# Designing a nanobody against FAD assembly factor SdhE

The target is FAD assembly factor SdhE from Alphaproteobacteria.

Target sequence: MDQETRKKLHYRAWHRGTREADMMVGGFFDTYSSNWDADQITWFERLLMEQDVDIMGWAMGTINVPSSFEGDMMNLFKRLDFIKLVDELQNISKD

Starting nanobody, numbered sequentially along the chain: QVQLVESGGGLVQAGGSLRLSCAASGFISSIPKMAWFRRAPGKEREFVAAIELSDGSTYYADSVKGRFTISRDHAKNTVSLQMNSLRPEDTAVYYCAAYTLLPDGDYGGSLRVYWGQGTRVTVSA

Computed backbone of the complex, before any changes:
């Protein structure tokens, strides 16, 4: 991924409009994007066009994933293993 | 009072098996997803497996795929991790996690991740 594209996607991923969506979408990008090929970049660009309620519901398994998003990238997203950022926040607060 | 309680850890020889269990209590609503993570000494916590409690869909780290099986008892908010063909590199403290996305009365949901205290697994050569 070239530097211009990375900067654009990083900005879009971290400026979703809620802290939770930023951490989920931005956290996924920061954790996994370094070696993405063109198809993976295109998949993520499509994801960024969707509503945060739907994206977060897909990741959590509370909303069925549309067939157009199914596959290895969605399965990776659903691992929520980039929750290192969320885990650190939750452990500190203990709410 | 939300609580996750792991059990089933212990000492086992390489090639052996263990079954971990995690029971969630104090949750008002159903939990959509639960997971296992692990932390080896001196390393970062890493993902092991996750399960969607609604439909049973499972997700595994590549390092455990084919050896570990996550399963659910949806009615009890309980998950298990069957660990087969254990290796010394599987030695870690294993943590259960529960994911919730709760409406806070505003326009968005609030993501919460709840963690157990962990159960130690030691795999000897």
């Amino acid at each position: 991924m070239d530097q211009e594209t990375r900067k654009k996607l990083h900005y879009r991923a971290w400026h979703r409009g809620t802290r939770e969506a930023d951490m989920m979408v931005g956290g996924f990008f920061d954790t996994y994007s370094s070696n993405w090929d063109a198809d993976q970049i295109t998949w993520f660009e499509r994801l960024l066009m969707e509503q945060d309620v739907d994206i977060m519901g897909w990741a959590m398994g509370t909303i069925n994933v549309p067939s157009s998003f199914e596959g290895d990238m969605m399965n990776l997203f659903k691992r929520l293993d980039f929750i290192k950022l969320v885990d650190e926040l939750q452990n500190i607060s203990k709410d | 009072q939300v609580q996750l309680v792991e059990s089933g850890g212990g000492l086992v020889q390489a090639g052996g098996s263990l079954r971990l269990s995690c029971a969630a209590s104090g949750f008002i609503s159903s939990i959509p997803k639960m997971a296992w993570f692990r932390r080896a000494p001196g390393k970062e916590r890493e993902f092991v497996a996750a399960i969607e409690l609604s439909d049973g869909s499972t997700y595994y780290a590549d390092s455990v795929k084919g050896r570990f099986t996550i399963s659910r008892d949806h009615a009890k908010n309980t998950v298990s991790l069957q660990m087969n063909s254990l290796r010394p590199e599987d030695t870690a403290v294993y943590y259960c996690a529960a994911y919730t996305l709760l409406p806070d009365g505003d326009y968005g949901g609030s993501l919460r991740v709840y963690w157990g205290q962990g159960t130690r697994v030691t795999v000897s050569a």

All structures and binding outcomes here are computed predictions, not measurements.

## Candidate 1

Tyr99Ser and Val113Ala, both in the binder's CDR3 loop, are predicted to weaken binding greatly. In the starting design, Tyr99 rests against target Met60, Leu80 and Ile83, and Val113 also meets Ile83. The edited binder cannot be placed reliably, probably because smaller side chains leave this hydrophobic patch uncovered. The start remains the working design.

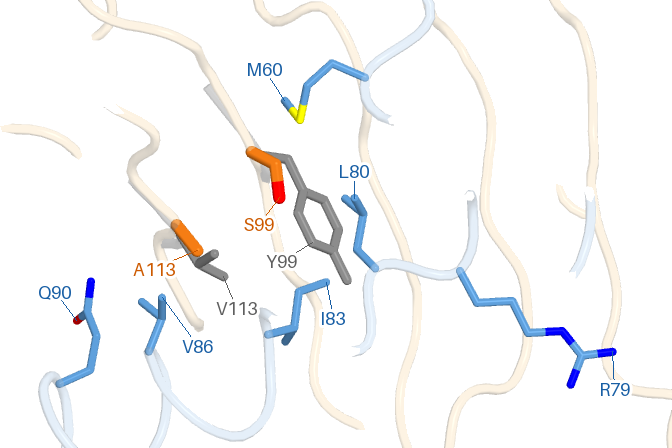
Tyr99Ser and Val113Ala, with old side chains in gray, new ones in orange, and target residues including Met60, Leu80 and Ile83 in blue. Throughout, dashed lines are the polar contacts of just the one model drawn; the description keeps to bonds found in a majority of the models.

## Candidate 2

Pro32Trp in CDR1, with Thr100Phe, Arg112Tyr and Val113Asn in CDR3, is strongly disfavored by the calculation. Pro32 originally touches target Thr62, while Thr100 and Arg112 only graze the surface. No dependable complex emerges. Added bulk could be responsible, as could a polar asparagine facing target Ile83.

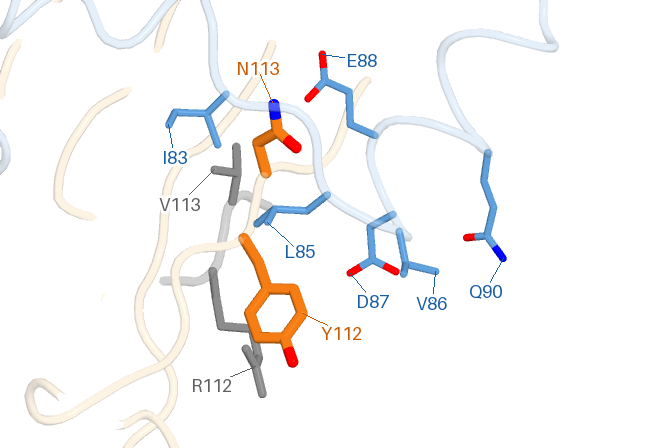
Val113Asn and Arg112Tyr near target Ile83, Asp87 and Gln90.

## Candidate 3

With Pro32Ala, Leu101Phe, Gly109Phe and Val113Ala, the modelled interface deteriorates sharply. Both phenylalanines reach target Met56, but the binder shifts, Ala113 lacks valine's contact with target Ile83, and binder Leu111 leaves target Met24. The new hydrophobic contacts apparently cannot compensate for the disturbed fit.

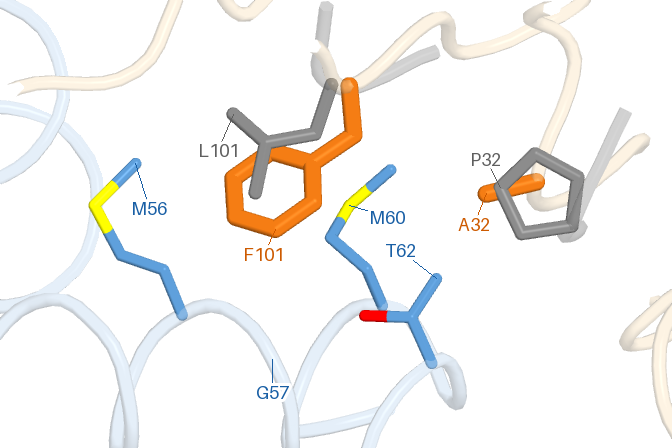
Leu101Phe and Pro32Ala beside target Met56, Met60 and Thr62.

## Candidate 4

Pro32Trp, Glu52Phe, Tyr59Phe and Ser110Tyr make the nanobody far less likely to bind, by the model. In the working design's CDR2, Glu52 forms a salt bridge and Tyr59 a hydrogen bond with target Lys78. Phenylalanine's side chain can supply neither, which may help explain why the binder finds no convincing position.

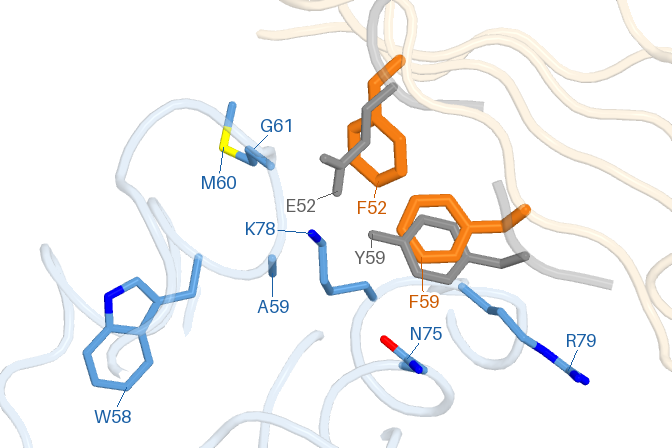
Glu52Phe and Tyr59Phe near target Gly61, Asn75 and Lys78.

## Candidate 5

Gly109Phe and Ser110Arg, neighbors in CDR3, are predicted to strengthen binding. Where serine only brushes target Glu20, Arg110 forms a salt bridge, which plausibly outweighs repulsion from nearby target Arg19. Phe109 makes little contact. Binder Leu111 gains target Leu85, while Val113 loses target Ile83. Both edits enter the working design.

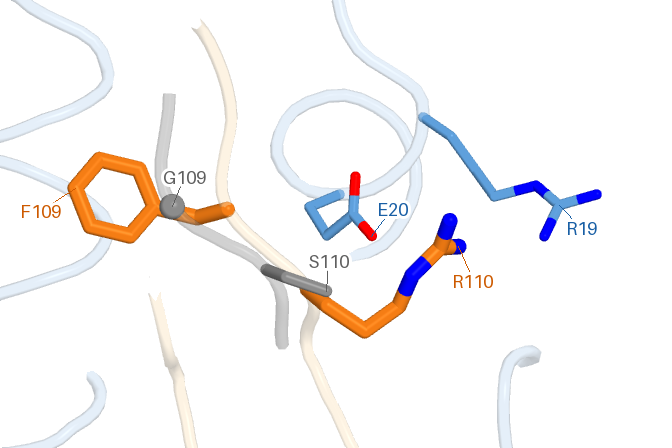
Ser110Arg and Gly109Phe beside target Arg19 and Glu20.

## Candidate 6

Glu52Gln, Tyr99Arg, Leu111Tyr and Tyr114Leu are heavily disfavored by the calculation, leaving the binder's placement uncertain. Glutamine removes the charge paired with target Lys78, and arginine brings charge to target Met60 and Leu80. Tyrosine may also crowd the space Leu111 fills among target Met24, Met60 and Ile83. Any of these could contribute.

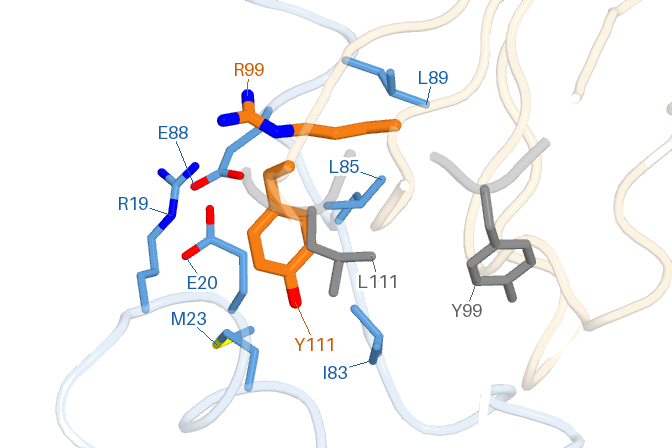
Leu111Tyr and Tyr99Arg with target Glu20, Ile83 and Leu85.

## Candidate 7

Carrying Glu52Tyr and Tyr99Leu, the nanobody is predicted to bind much more weakly. Tyr52 trades the salt bridge for hydrogen bonds to the backbone of target Ala59 and Lys78. Leu99 keeps target Met60 but loses the packing and backbone hydrogen bond at Leu80, and the binder moves. Hydrophobicity alone may be insufficient at position 99.

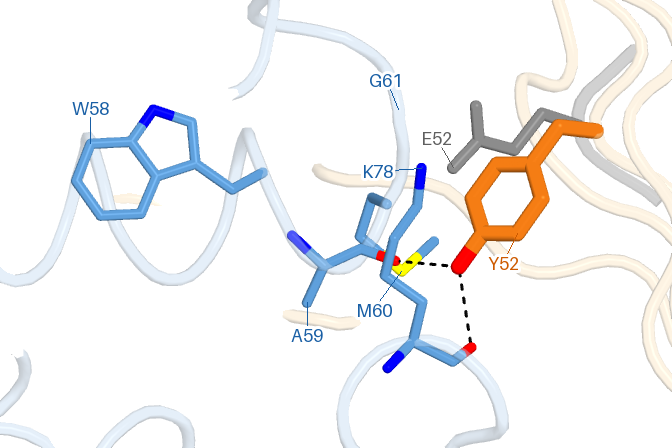
Glu52Tyr among target Ala59, Met60, Gly61 and Lys78.

## Candidate 8

After Pro32Asn, Leu53Trp, Arg110Ser and Arg112Gly, the modelled interface deteriorates. Asn32 preserves proline's contacts, and Trp53 finds no lasting partner. The likelier cost lies at target Glu20, which loses both its salt bridge to binder Arg110 and its hydrogen bond to the backbone of binder Leu111.

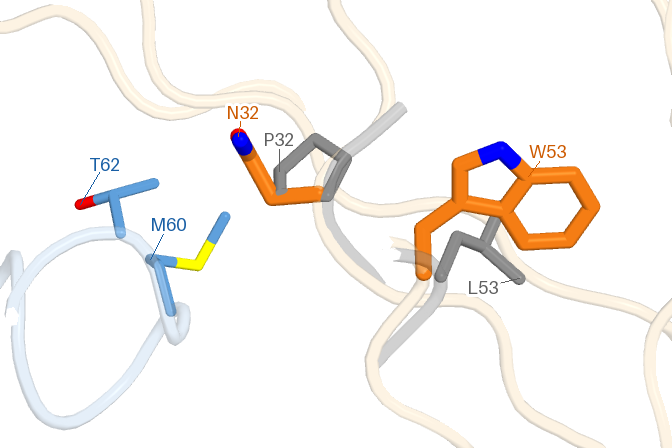
Pro32Asn and Leu53Trp with target Met60 and Thr62.

## Candidate 9

Glu52His, Ser54Asn, Phe109Val and Arg110Leu are predicted to weaken binding substantially. Asn54 gains a hydrogen bond to the backbone of target Gly61, but the salt bridges to target Lys78 and Glu20 vanish and the binder is displaced. Losing these charge pairs probably outweighs the gain.

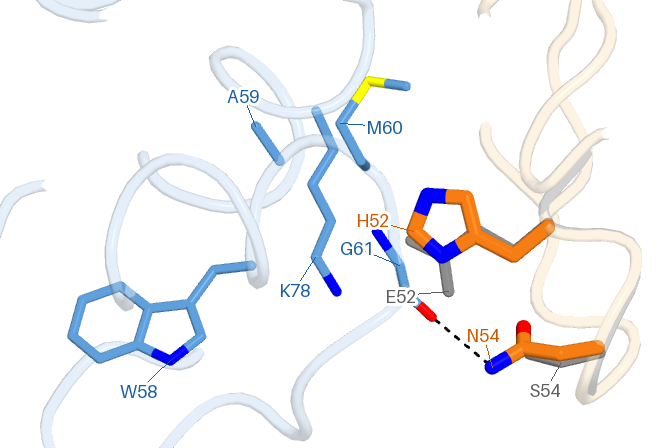
Glu52His and Ser54Asn near target Met60, Gly61 and Lys78.

## Candidate 10

Glu52Asp, Tyr59Gln, Asp104Ser and Gly108Ser make the nanobody more likely to bind, by the model. The shorter Asp52 retains the salt bridge to target Lys78, and Gln59 lies against target Asn75 and Lys78 without tyrosine's hydrogen bond. Neither serine makes steady contact. Binder Leu101 gains target Met56, while Lys33 loses its hydrogen bond to target Ala59. These mixed changes do not clearly explain the result. All four edits are carried forward.

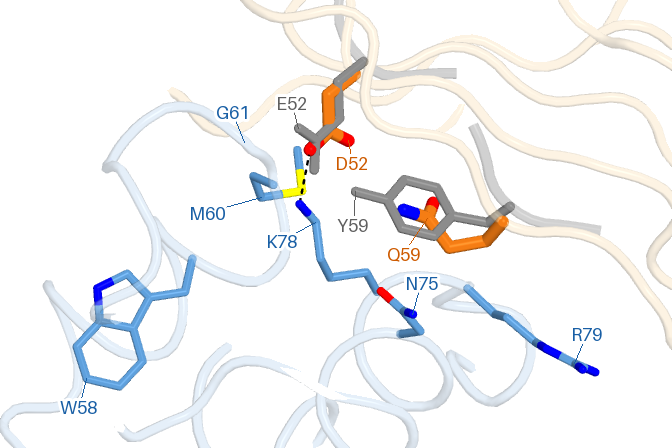
Glu52Asp and Tyr59Gln beside target Gly61, Asn75 and Lys78.

## Candidate 11

With Ile28Thr, Pro32Asp, Pro103Ile and Gly105Asp, the nanobody is predicted to bind more tightly. Asp32 keeps proline's contacts with target Met60 and Thr62, and Ile103 just grazes target Val53. The benefit may be indirect: binder Phe109 settles against target Thr18 and Glu20, and Lys33 regains its bond to target Ala59, although Leu111 loses some contacts. This becomes the working design.

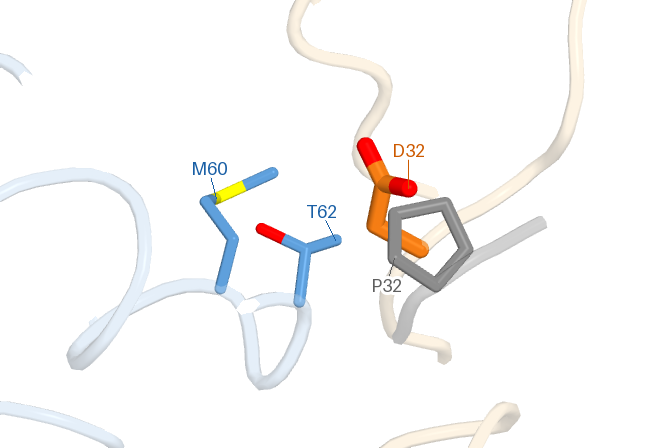
Pro32Asp beside target Met60 and Thr62.

## Candidate 12

Leu101Val and Phe109Asp cause the modelled interface to deteriorate severely. The shorter Val101 keeps target Met60 but misses Met56. Asp109 gives up the ring's packing across target Thr18, Glu20, Val53 and Met56, and puts a negative charge near Glu20. Lost nonpolar coverage plausibly explains why the binder shifts.

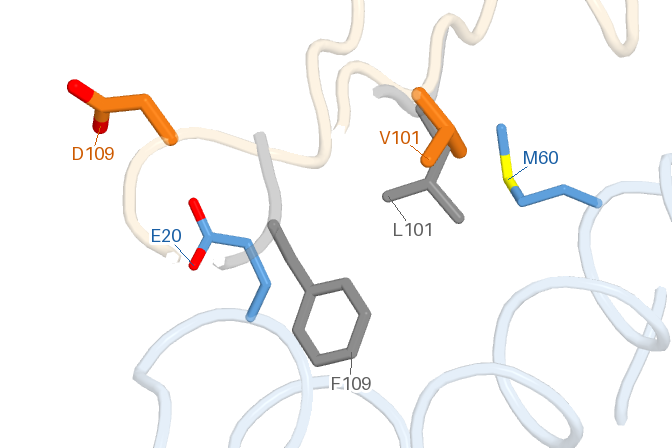
Phe109Asp and Leu101Val near target Glu20 and Met60, with the old binder laid onto the new pose.

## Candidate 13

Gln59Tyr with Arg112Tyr is disfavored by the calculation. Tyr59 restores a hydrogen bond to target Lys78, but Tyr112 loses arginine's light contact with target Leu85 and Asp87, and binder Tyr99 loses target Met60. An added hydrogen bond does not guarantee a better prediction.

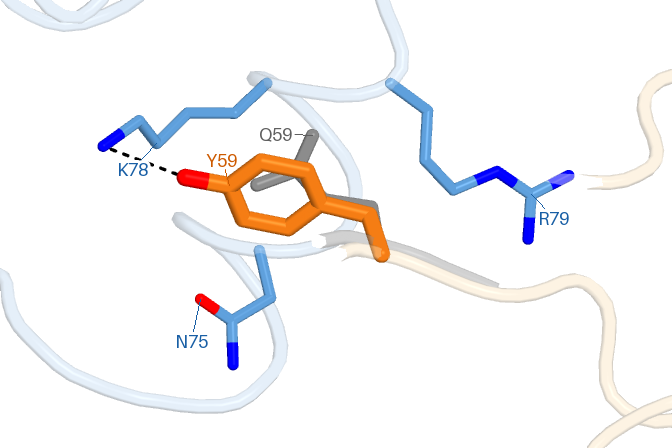
Gln59Tyr near target Asn75, Lys78 and Arg79.

## Candidate 14

Asp32Leu, Tyr99Met, Ile103Tyr and Val113Arg leave the nanobody much less likely to bind, by the model, and no trustworthy arrangement appears. Methionine cannot reproduce tyrosine's hydrogen bond to the backbone of target Leu80, and arginine is long and charged where valine meets target Ile83. Both are plausible causes.

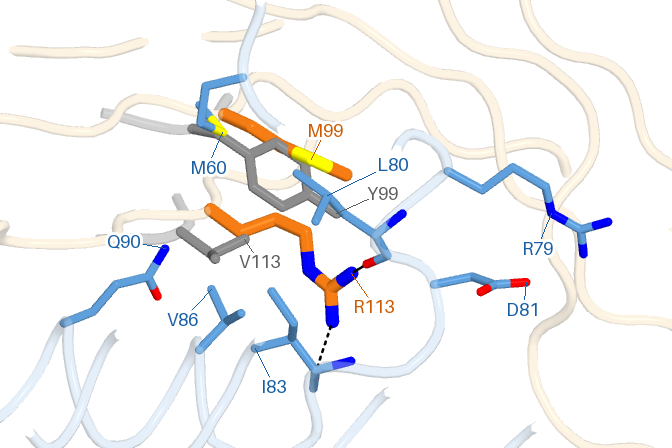
Val113Arg and Tyr99Met with target Met60, Leu80 and Ile83.

## Candidate 15

Asp52Glu, Ile103Leu, Arg112Tyr and Val113Ala are predicted to weaken binding greatly. Glu52 keeps the salt bridge, so suspicion falls more on CDR3. Ala113 meets target Val86 instead of Ile83, the binder repositions, and binder Lys33 and Tyr99 both lose interactions with target Leu80.

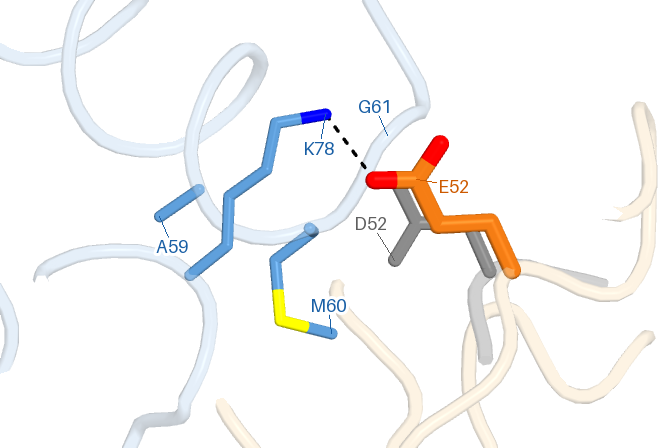
Asp52Glu beside target Gly61 and Lys78.

## Candidate 16

The combination of Gln59Trp, Leu101Glu, Arg112Asn and Val113His is strongly disfavored by the calculation. With no reliable complex to inspect, chemistry offers a guess: glutamate poorly replaces leucine against target Met56 and Met60, and histidine may fit badly against target Ile83.

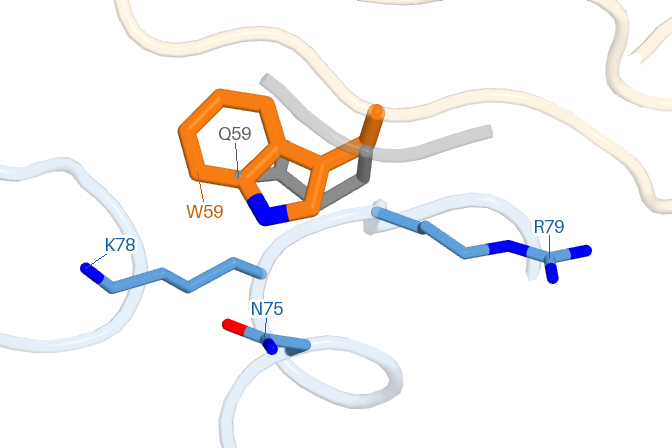
Gln59Trp with target Asn75, Lys78 and Arg79.

## Candidate 17

Given Ser57Thr, Gln59Phe, Leu101Tyr and Arg112Thr, the nanobody is predicted to bind far more weakly. Phe59 adds target Arg79, and Tyr101 retains target Met56 and Met60. However, binder Asp52 loses target Gly61, and Phe109 loses target Thr18 and Glu20, suggesting that larger rings disturb packing elsewhere.

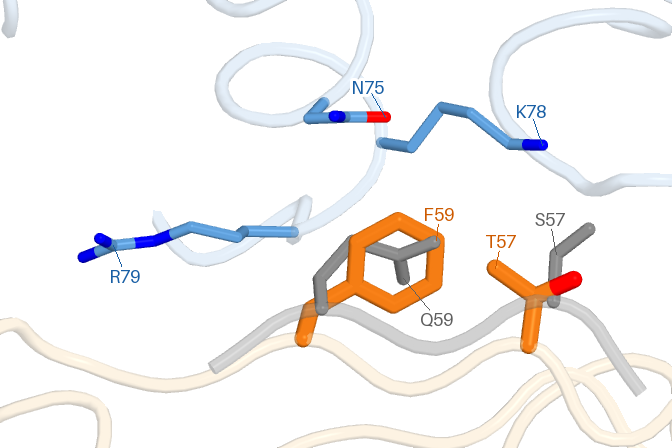
Gln59Phe and Ser57Thr near target Asn75, Lys78 and Arg79.

## Candidate 18

Gln59Tyr and Tyr107Gly leave predicted binding essentially unchanged. Tyr59 again bonds to target Lys78, perhaps offsetting the contacts lost between binder Asp52 and target Gly61 and between binder Tyr99 and target Met60. Position 107 has no steady partner in either form. The comparison hints that Arg112Tyr is the liability in candidate 13. Neither new edit is kept.

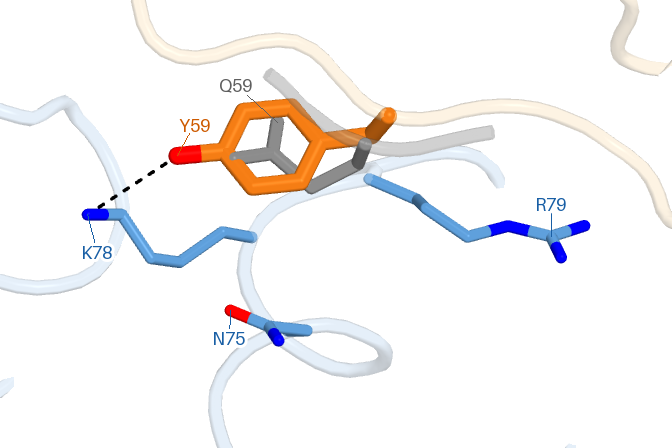
Gln59Tyr beside target Asn75, Lys78 and Arg79.

## Candidate 19

With Asp52Glu, Phe109Val, Arg110Ser and Val113Ala, the modelled interface deteriorates markedly. The salt bridge to target Lys78 survives, but Val109 misses target Thr18 and Val53, and Ala113 loses target Ile83. The binder shifts and Tyr99 loses its hydrogen bond to target Leu80, plausibly because the smaller side chains give CDR3 less support.

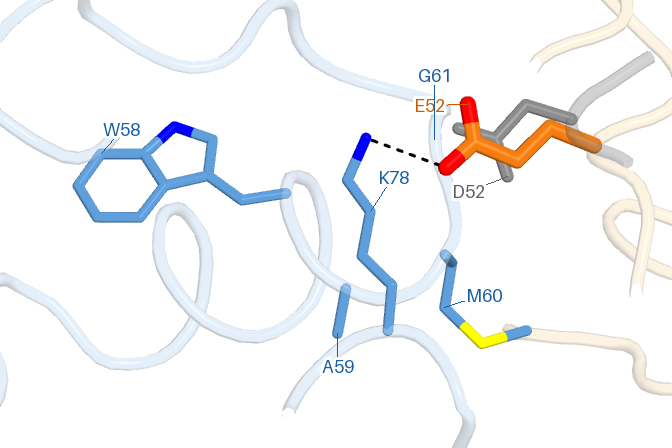
Asp52Glu near target Met60, Gly61 and Lys78.

## The final design and what the target wants

Candidate 11 is the best design overall and is predicted to bind much more tightly than the start. It carries Ile28Thr, Pro32Asp, Glu52Asp, Tyr59Gln, Pro103Ile, Asp104Ser, Gly105Asp, Gly108Ser, Gly109Phe and Ser110Arg.

Final sequence: QVQLVESGGGLVQAGGSLRLSCAASGFTSSIDKMAWFRRAPGKEREFVAAIDLSDGSTQYADSVKGRFTISRDHAKNTVSLQMNSLRPEDTAVYYCAAYTLLISDDYSFRLRVYWGQGTRVTVSA

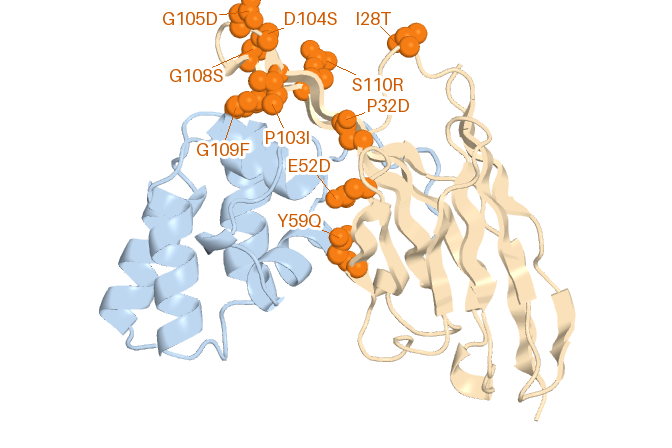
The final complex, with the target in pale blue, the binder in pale orange and side chains that differ from the start as orange spheres.

Because every candidate combines edits, preferences at single positions are inferences. The predictions favor a hydrophobic CDR3 face over target Met56, Met60, Leu80 and Ile83. It needs tyrosine at 99 for packing and a hydrogen bond to the target backbone, leucines at 101 and 111, and valine at 113. Phenylalanine at 109 extends this face toward target Thr18 and Val53. Arginine appears worth keeping at 110 and 112, although neither forms a steady salt bridge in the final complex.

Outside CDR3, the predictions favor an acidic residue at 52 to pair with target Lys78, while position 59 accommodates glutamine or tyrosine. Binder Lys33 bonds to the target backbone, and framework Phe37 and Phe47 lie against target Asp81, though these positions are untested.

The calculation disfavors designs that remove the charge at 52, replace Tyr99, shrink or charge the hydrophobic CDR3 side chains, or put large rings at 32 or 101.